# Nanobody substitutions at a kinesin light chain interface

The target is kinesin light chain from leotiomyceta.

Target sequence: MANLASTYWNQGRWDDAEKLEVQVLETRKTKLGSDHPDTLTSMHNLAFTLQSQARHVEAHTLMEKWFQSRQQVLGKQHPYTQSSFDTLNGWRAEYSCNGCIVS

Starting nanobody, numbered sequentially along the chain: QVQLQESGGGLVQPGGSLRLSCAASGRTDGTLGSSWFRQAPGKEREFVAVAFWRYGLTFYADSVQGRFTVSRDDAKNTVYLQMNSLKPEDTAVYYCAIQIEDEDGEFSDYWGQGTQVTVSS

Co-folded model of the target and the binder:
Amino acid sequence: MANLASTYWNQGRWDDAEKLEVQVLETRKTKLGSDHPDTLTSMHNLAFTLQSQARHVEAHTLMEKWFQSRQQVLGKQHPYTQSSFDTLNGWRAEYSCNGCIVS
Amino acid sequence: QVQLQESGGGLVQPGGSLRLSCAASGRTDGTLGSSWFRQAPGKEREFVAVAFWRYGLTFYADSVQGRFTVSRDDAKNTVYLQMNSLKPEDTAVYYCAIQIEDEDGEFSDYWGQGTQVTVSS
Repeated sequence: MANLASTYWNQGRWDDAEKLEVQVLETRKTKLGSDHPDTLTSMHNLAFTLQSQARHVEAHTLMEKWFQSRQQVLGKQHPYTQSSFDTLNGWRAEYSCNGCIVS
Repeated sequence: QVQLQESGGGLVQPGGSLRLSCAASGRTDGTLGSSWFRQAPGKEREFVAVAFWRYGLTFYADSVQGRFTVSRDDAKNTVYLQMNSLKPEDTAVYYCAIQIEDEDGEFSDYWGQGTQVTVSS
């Protein structure tokens, strides 16, 4: 299921990828928990699919949860926490949600 | 066009509860998801909650998990944030956002102007 979703994503079939990714994420969240590494991978993958569909608020919100969970599990000083923060800031710079709130 | 109005904020004592409302006006058919953020003075905006209504998936920030619940009333085009067991750390301006897919398959994000929540110690 996850491999098929990746194949759809690489083909630009965002709707098909989303459907499979949501099923995988729901299953992993229920069976493994929200903070499990496999669940976090599923969150990340879904966030990228949503971003590719121009669903920016949904994508950013899910990526914020993803980062928060990685920081909780790995600690603030872990290299993967640092790279996750860099990924999140890249998304913030690309989509200016701050302008919406400030104005 | 869609306009969002948050309400239900105010001053509450620690341990109290508030229910925030995010009322949408205009064309809201095609609503896919809803999100809540908050921003405290001198701090960066913080994720609070996201709901993917079509799939029944919700996620919460760790700081609010088990205390806050997102729901909606489709008949009223309103999203709610139920906030229980409030703490001084929850003091912030709370913003809602919704995502809508139009008839052409185009996605648009809409934001409210925010409502102040103050939890006094």

All structures and changes in binding described here come from computed predictions, and none has been measured.

1. What do L57F in CDR2 and D109E in CDR3 do to the starting nanobody? Predicted binding is much weaker. The binder's L57 originally rests against target L25 and E26, while D109 hydrogen-bonds to target Y95 and the backbone of target V57. Both substitutions keep the chemical character but add size, which may spoil a close fit. The variant cannot be placed reliably on the target, and the starting design remains the running best.

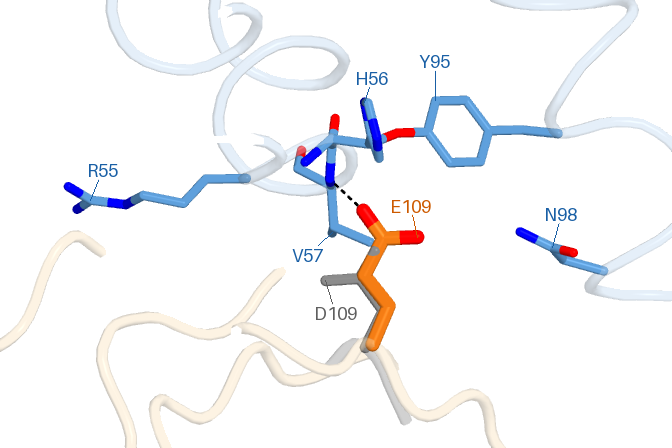
D109E is shown near target V57 and Y95, with the old side chain gray, the new one orange and target residues blue. Each close-up shows one of several predicted models, with close polar atoms joined by dashes; some don't hold up in repeat predictions, and the text doesn't count them.

2. How does the binder respond to Q99A and F107Y, both in CDR3? The pair is predicted to improve binding. Q99 touches target R55 and E58, whereas alanine reaches only E58. At position 107, the ring stays against target R55 but leaves Q53. Elsewhere, binder Y55 gains a hydrogen bond to target E18, and binder L32 loses contact with target R55. The loops may be settling differently, though neither substitution can be credited alone. Both are carried forward.

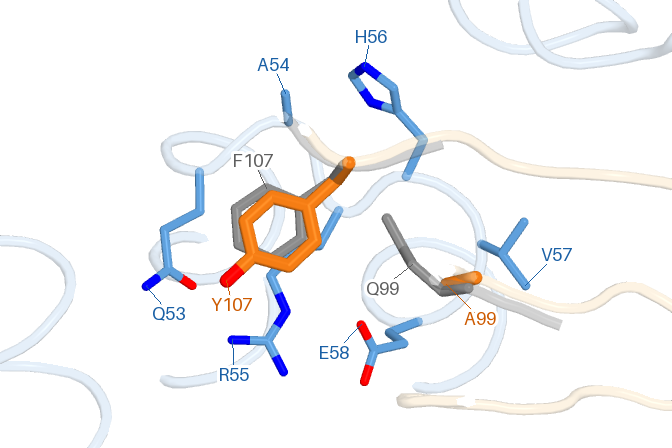
F107Y and Q99A are shown with target Q53, R55 and E58.

3. What follows from Y55F in CDR2 together with A99E? Affinity is expected to fall sharply, so both are dropped. Phenylalanine lacks the hydroxyl with which binder Y55 can bond to target E18. Glutamate at 99 brings a negative charge to a site touching target E58, so repulsion is a plausible cause, although there is no dependable model of the complex to confirm it.

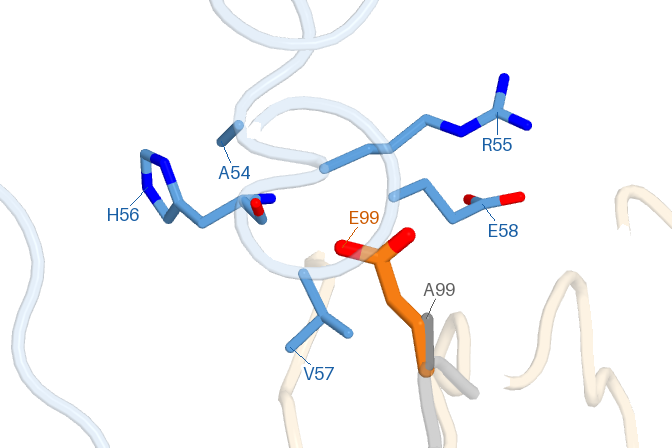
A99E appears beside target R55, V57 and E58.

4. How does a variant with T58D in CDR2 and D109Y fare? It is predicted to impair binding severely, and the running best stands. Binder T58 only grazes target K29, while D109 lies against target V57 and hydrogen-bonds to its backbone. A bulky tyrosine probably cannot reproduce that short polar link, but the variant's own contacts are uncertain.

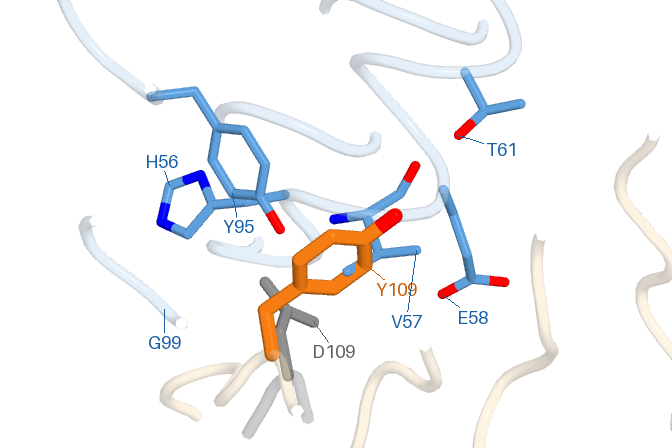
D109Y is overlaid on the earlier design's pose, near target V57, E58 and Y95.

5. What happens when CDR2 takes F52W and Y55F? Predicted binding is weaker, and neither is kept. Binder F52 sits among target L50, E58 and L62, a partly nonpolar patch that may be too tight for tryptophan. Y55F again removes the group that bonds to target E18. With no trustworthy placement of the variant, either explanation remains tentative.

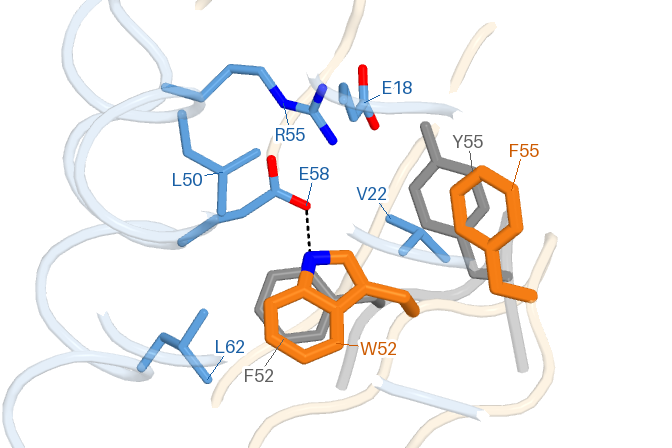
F52W and Y55F are drawn with target E18, V22, L50, E58 and L62.

6. What is the effect of D29S in CDR1 combined with Y55A? These substitutions are expected to enhance affinity, and both join the running best. Binder position 29 has no lasting contact with the target before or after. A55 still touches target V22 but gives up the hydrogen bond to E18, so that bond appears dispensable. Meanwhile, binder L32 returns to target R55, binder F37 meets target V57, and binder D62 is no longer near the like charge of target D35. These shifts may outweigh the loss of binder W111's contact with target Y95.

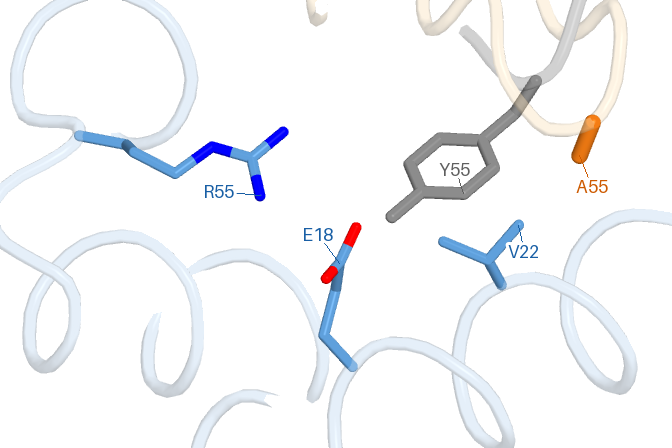
Y55A is shown alongside target E18, V22 and R55.

7. Where do A55F and Y107F take the design? They are predicted to weaken binding and are set aside. F55 touches target V22 as alanine does, and F107 lies against target Q53 and R55 as tyrosine now does. Binder F37 loses its contact with target V57, but the contacts at the substituted positions do not explain the decline.

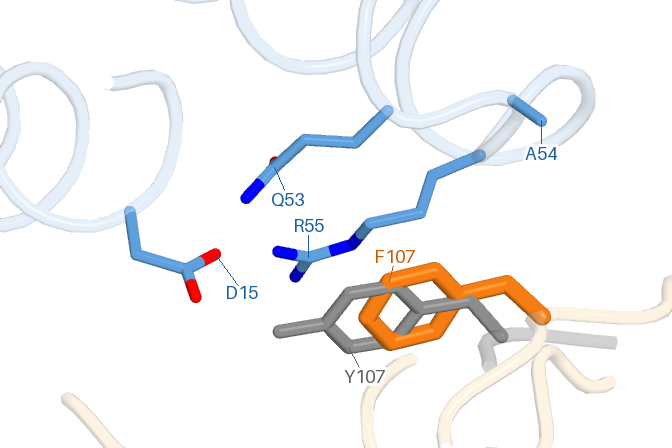
Y107F appears with target D15, Q53 and R55.

8. What comes of placing valines in CDR1 and CDR3, through S35V and A97V? Predicted binding is stronger, and this variant becomes the running best. Binder position 35 trades a hydrogen bond to target T61 for packing against both V57 and T61. Where A97 scarcely reaches target V57, valine rests against it, although binder W111 loses touch with target V57 and C97. The two small, branched side chains probably cover this nonpolar spot more fully, but their separate contributions are unknown.

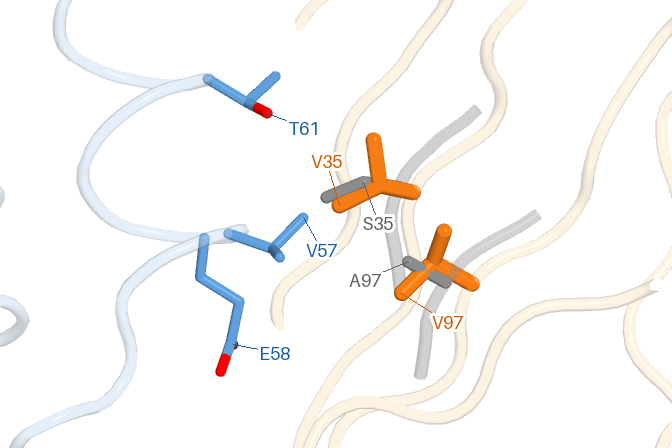
S35V and A97V are shown with target V57, E58 and T61.

9. How do V50K in CDR2 and Y107H affect the interface? The combination is predicted to be highly damaging and is discarded. Binder V50 lies against target T61, where a long, charged lysine may be hard to bury. In the running best, Y107 now hydrogen-bonds to target D15 as well as touching Q53 and R55, and histidine may be too short to do the same. No clear binding arrangement emerges for the variant.

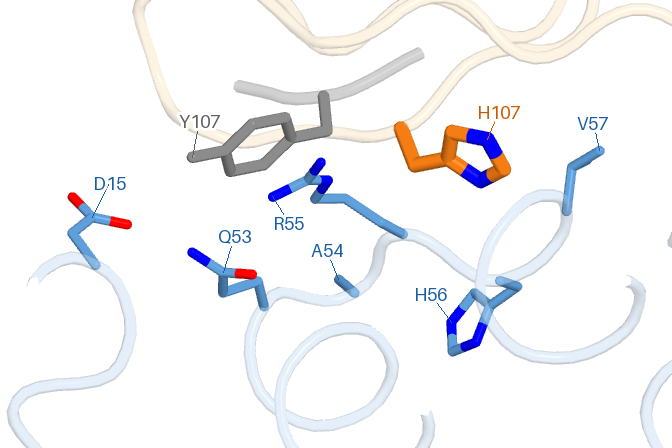
Y107H is drawn near target D15, Q53 and R55.

10. What if F59W in CDR2 accompanies the reversion V97A? Predicted binding is far weaker, with no reliable docked position, so the running best is unchanged. Binder F59 nestles among target L25, K29, M43, L62 and K65, where nonpolar side chains and lysine stems suit a phenyl ring. Tryptophan may overfill this site. V97A also shortens a side chain that covers target V57, though earlier designs dock with alanine there.

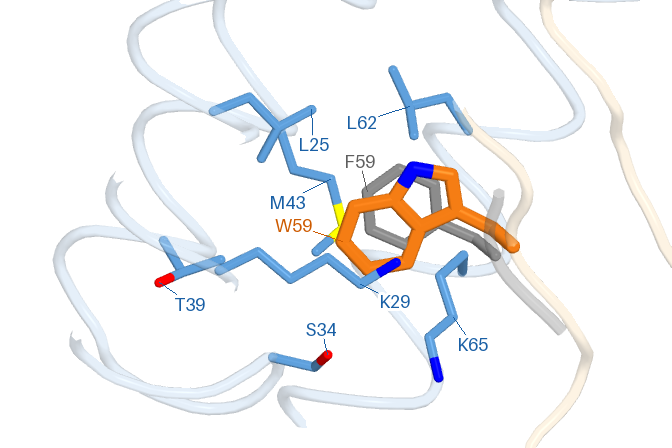
F59W is shown among target L25, K29, M43, L62 and K65.

11. What does pairing L57Y with V97Q bring? It is expected to reduce affinity greatly, and neither substitution is retained. Binder L57 contacts target L25 and E26, and binder V97 contacts target V57. Both replacements are larger and more polar, which may suit these aliphatic neighbours poorly. The modelled complex is too uncertain to show where they would lie.

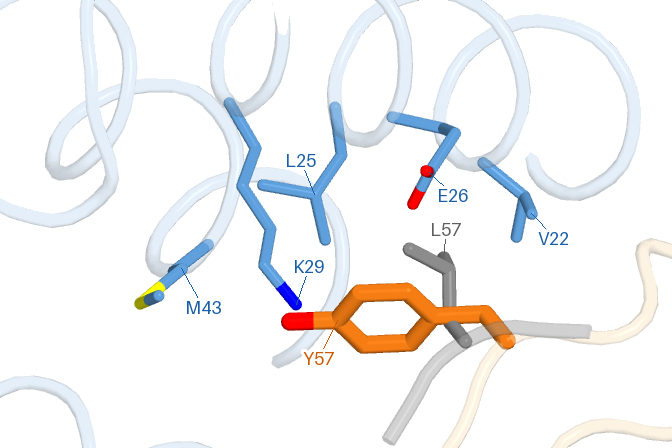
L57Y appears beside target V22, L25, E26 and K29.

12. How does the nanobody behave with G33Y in CDR1 and F59V? Predicted binding drops steeply, leaving the running best in place. Binder G33 only brushes target E58, and there may be no room there for a ring. Valine at 59 would probably leave much of the site around target L25, M43 and L62 empty. Both ideas rest on the old contacts, since the variant has no well-defined placement.

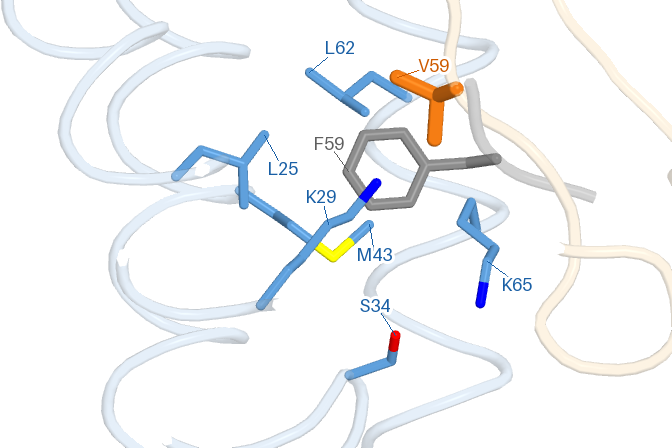
F59V is drawn with target L25, K29, M43, L62 and K65.

13. What results from A99V and Y107F in CDR3? They are predicted to weaken binding greatly and are not adopted. Valine adds branching where A99 meets target E58, and phenylalanine cannot make Y107's hydrogen bond to target D15. The new contacts are unresolved, but earlier designs dock with F107, so crowding at position 99 may contribute.

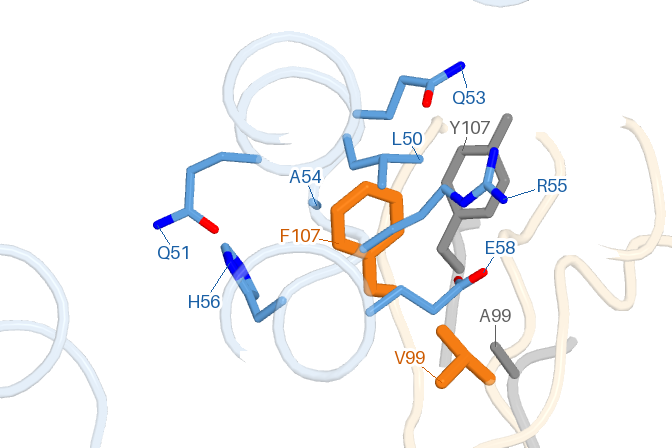
Y107F and A99V are superimposed on the earlier design's pose, near target Q53, R55 and E58.

14. What about G33L together with Y107R? A large loss of affinity is expected, and both are rejected. Leucine adds bulk at a binder position close to target E58. Arginine replaces a ring lying on target R55 with a positive charge that could repel it. The variant has no convincing position on the target, so neither effect can be confirmed.

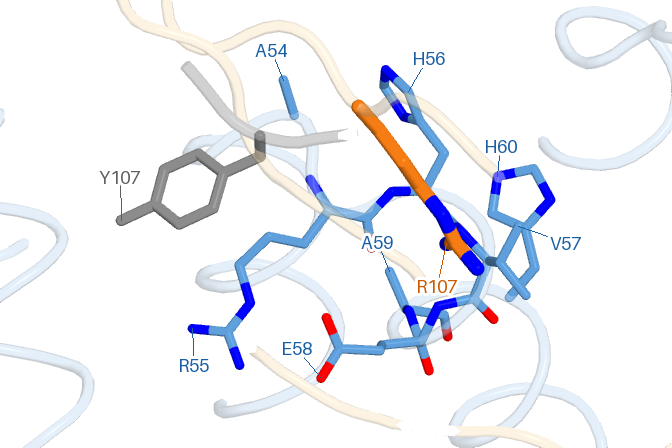
Y107R is laid over the earlier design's pose, beside target R55, H56 and E58.

15. How do L57R and V97F compare with the running best? Predicted binding is much weaker, so the binder keeps L57 and V97. Arginine could in principle pair with target E26, but it may sacrifice leucine's fit against target L25. Phenylalanine may be too large for the space next to target V57. The prediction yields no dependable contacts for either.

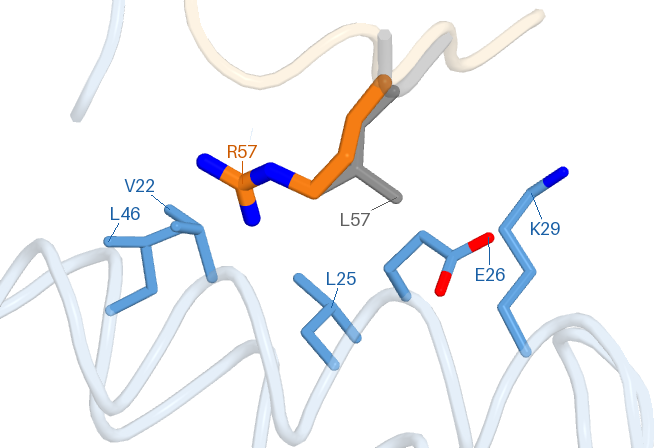
L57R is placed on the earlier design's pose, with target L25, E26 and K29.

16. What changes with V35R and Y107H? The pair is predicted to impair binding heavily and is left behind. Binder V35 fits against target V57 and T61, a site that accepts serine or valine but probably lacks room for arginine. Histidine again removes the tyrosine hydroxyl that reaches target D15. How this variant would sit on the target is unclear.

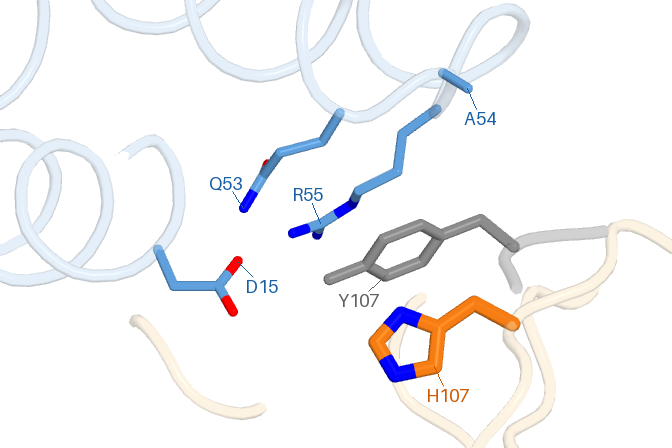
Y107H is mapped onto the earlier design's pose, near target D15, Q53 and R55.

17. What is the outcome of F52L with Y107F? The variant is expected to reduce affinity, and the running best holds. Leucine at 52 keeps contact with target E58 but no longer reaches L50 or L62. F107 still lies against target Q53 and R55, without the hydrogen bond to D15. Binder R54 exchanges one like-charged neighbour, target K19, for another, target R55, while binder D109 is no longer close to target E58. The lost packing and the lost bond could each contribute.

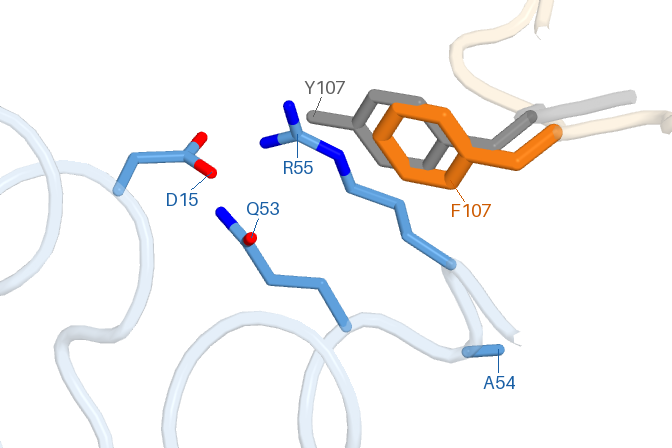
Y107F is shown with target D15, Q53, A54 and R55.

The best design overall is variant 8, which carries D29S, S35V, Y55A, A97V, Q99A and F107Y. Its predicted binding is far stronger than that of the starting nanobody, and its interface is modelled with moderate confidence.

Final nanobody: QVQLQESGGGLVQPGGSLRLSCAASGRTSGTLGSVWFRQAPGKEREFVAVAFWRAGLTFYADSVQGRFTVSRDDAKNTVYLQMNSLKPEDTAVYYCVIAIEDEDGEYSDYWGQGTQVTVSS

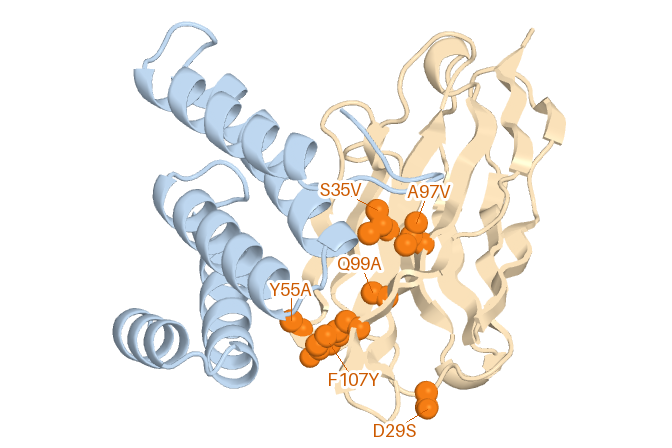
The whole final complex shows the target in pale blue and the binder in pale orange, with side chains that differ from the start as orange spheres.

The predictions favor a binder that meets this target's helices with closely sized nonpolar side chains. In CDR2, that means F59 among target L25, M43 and L62, F52 against target L50 and L62, L57 beside target L25, and V50 on target T61. Compact valines at binder positions 35 and 97 cover target V57. The framework also takes part, although no variant tests it: F47 lies along the target helix from T61 to Q68, and D62 forms a salt bridge with target K65.

Around this core, the predictions favor alanine at binder positions 55 and 99, aspartate at 109, and tyrosine at 107, whose ring rests on target R55 while its hydroxyl can reach target D15. Because every variant changes two residues, these preferences are inferred from combinations. They argue against resizing the rings at binder positions 52 and 59, adding bulk at 33 or 99, and putting long polar or charged side chains at 35, 50, 57 or 97.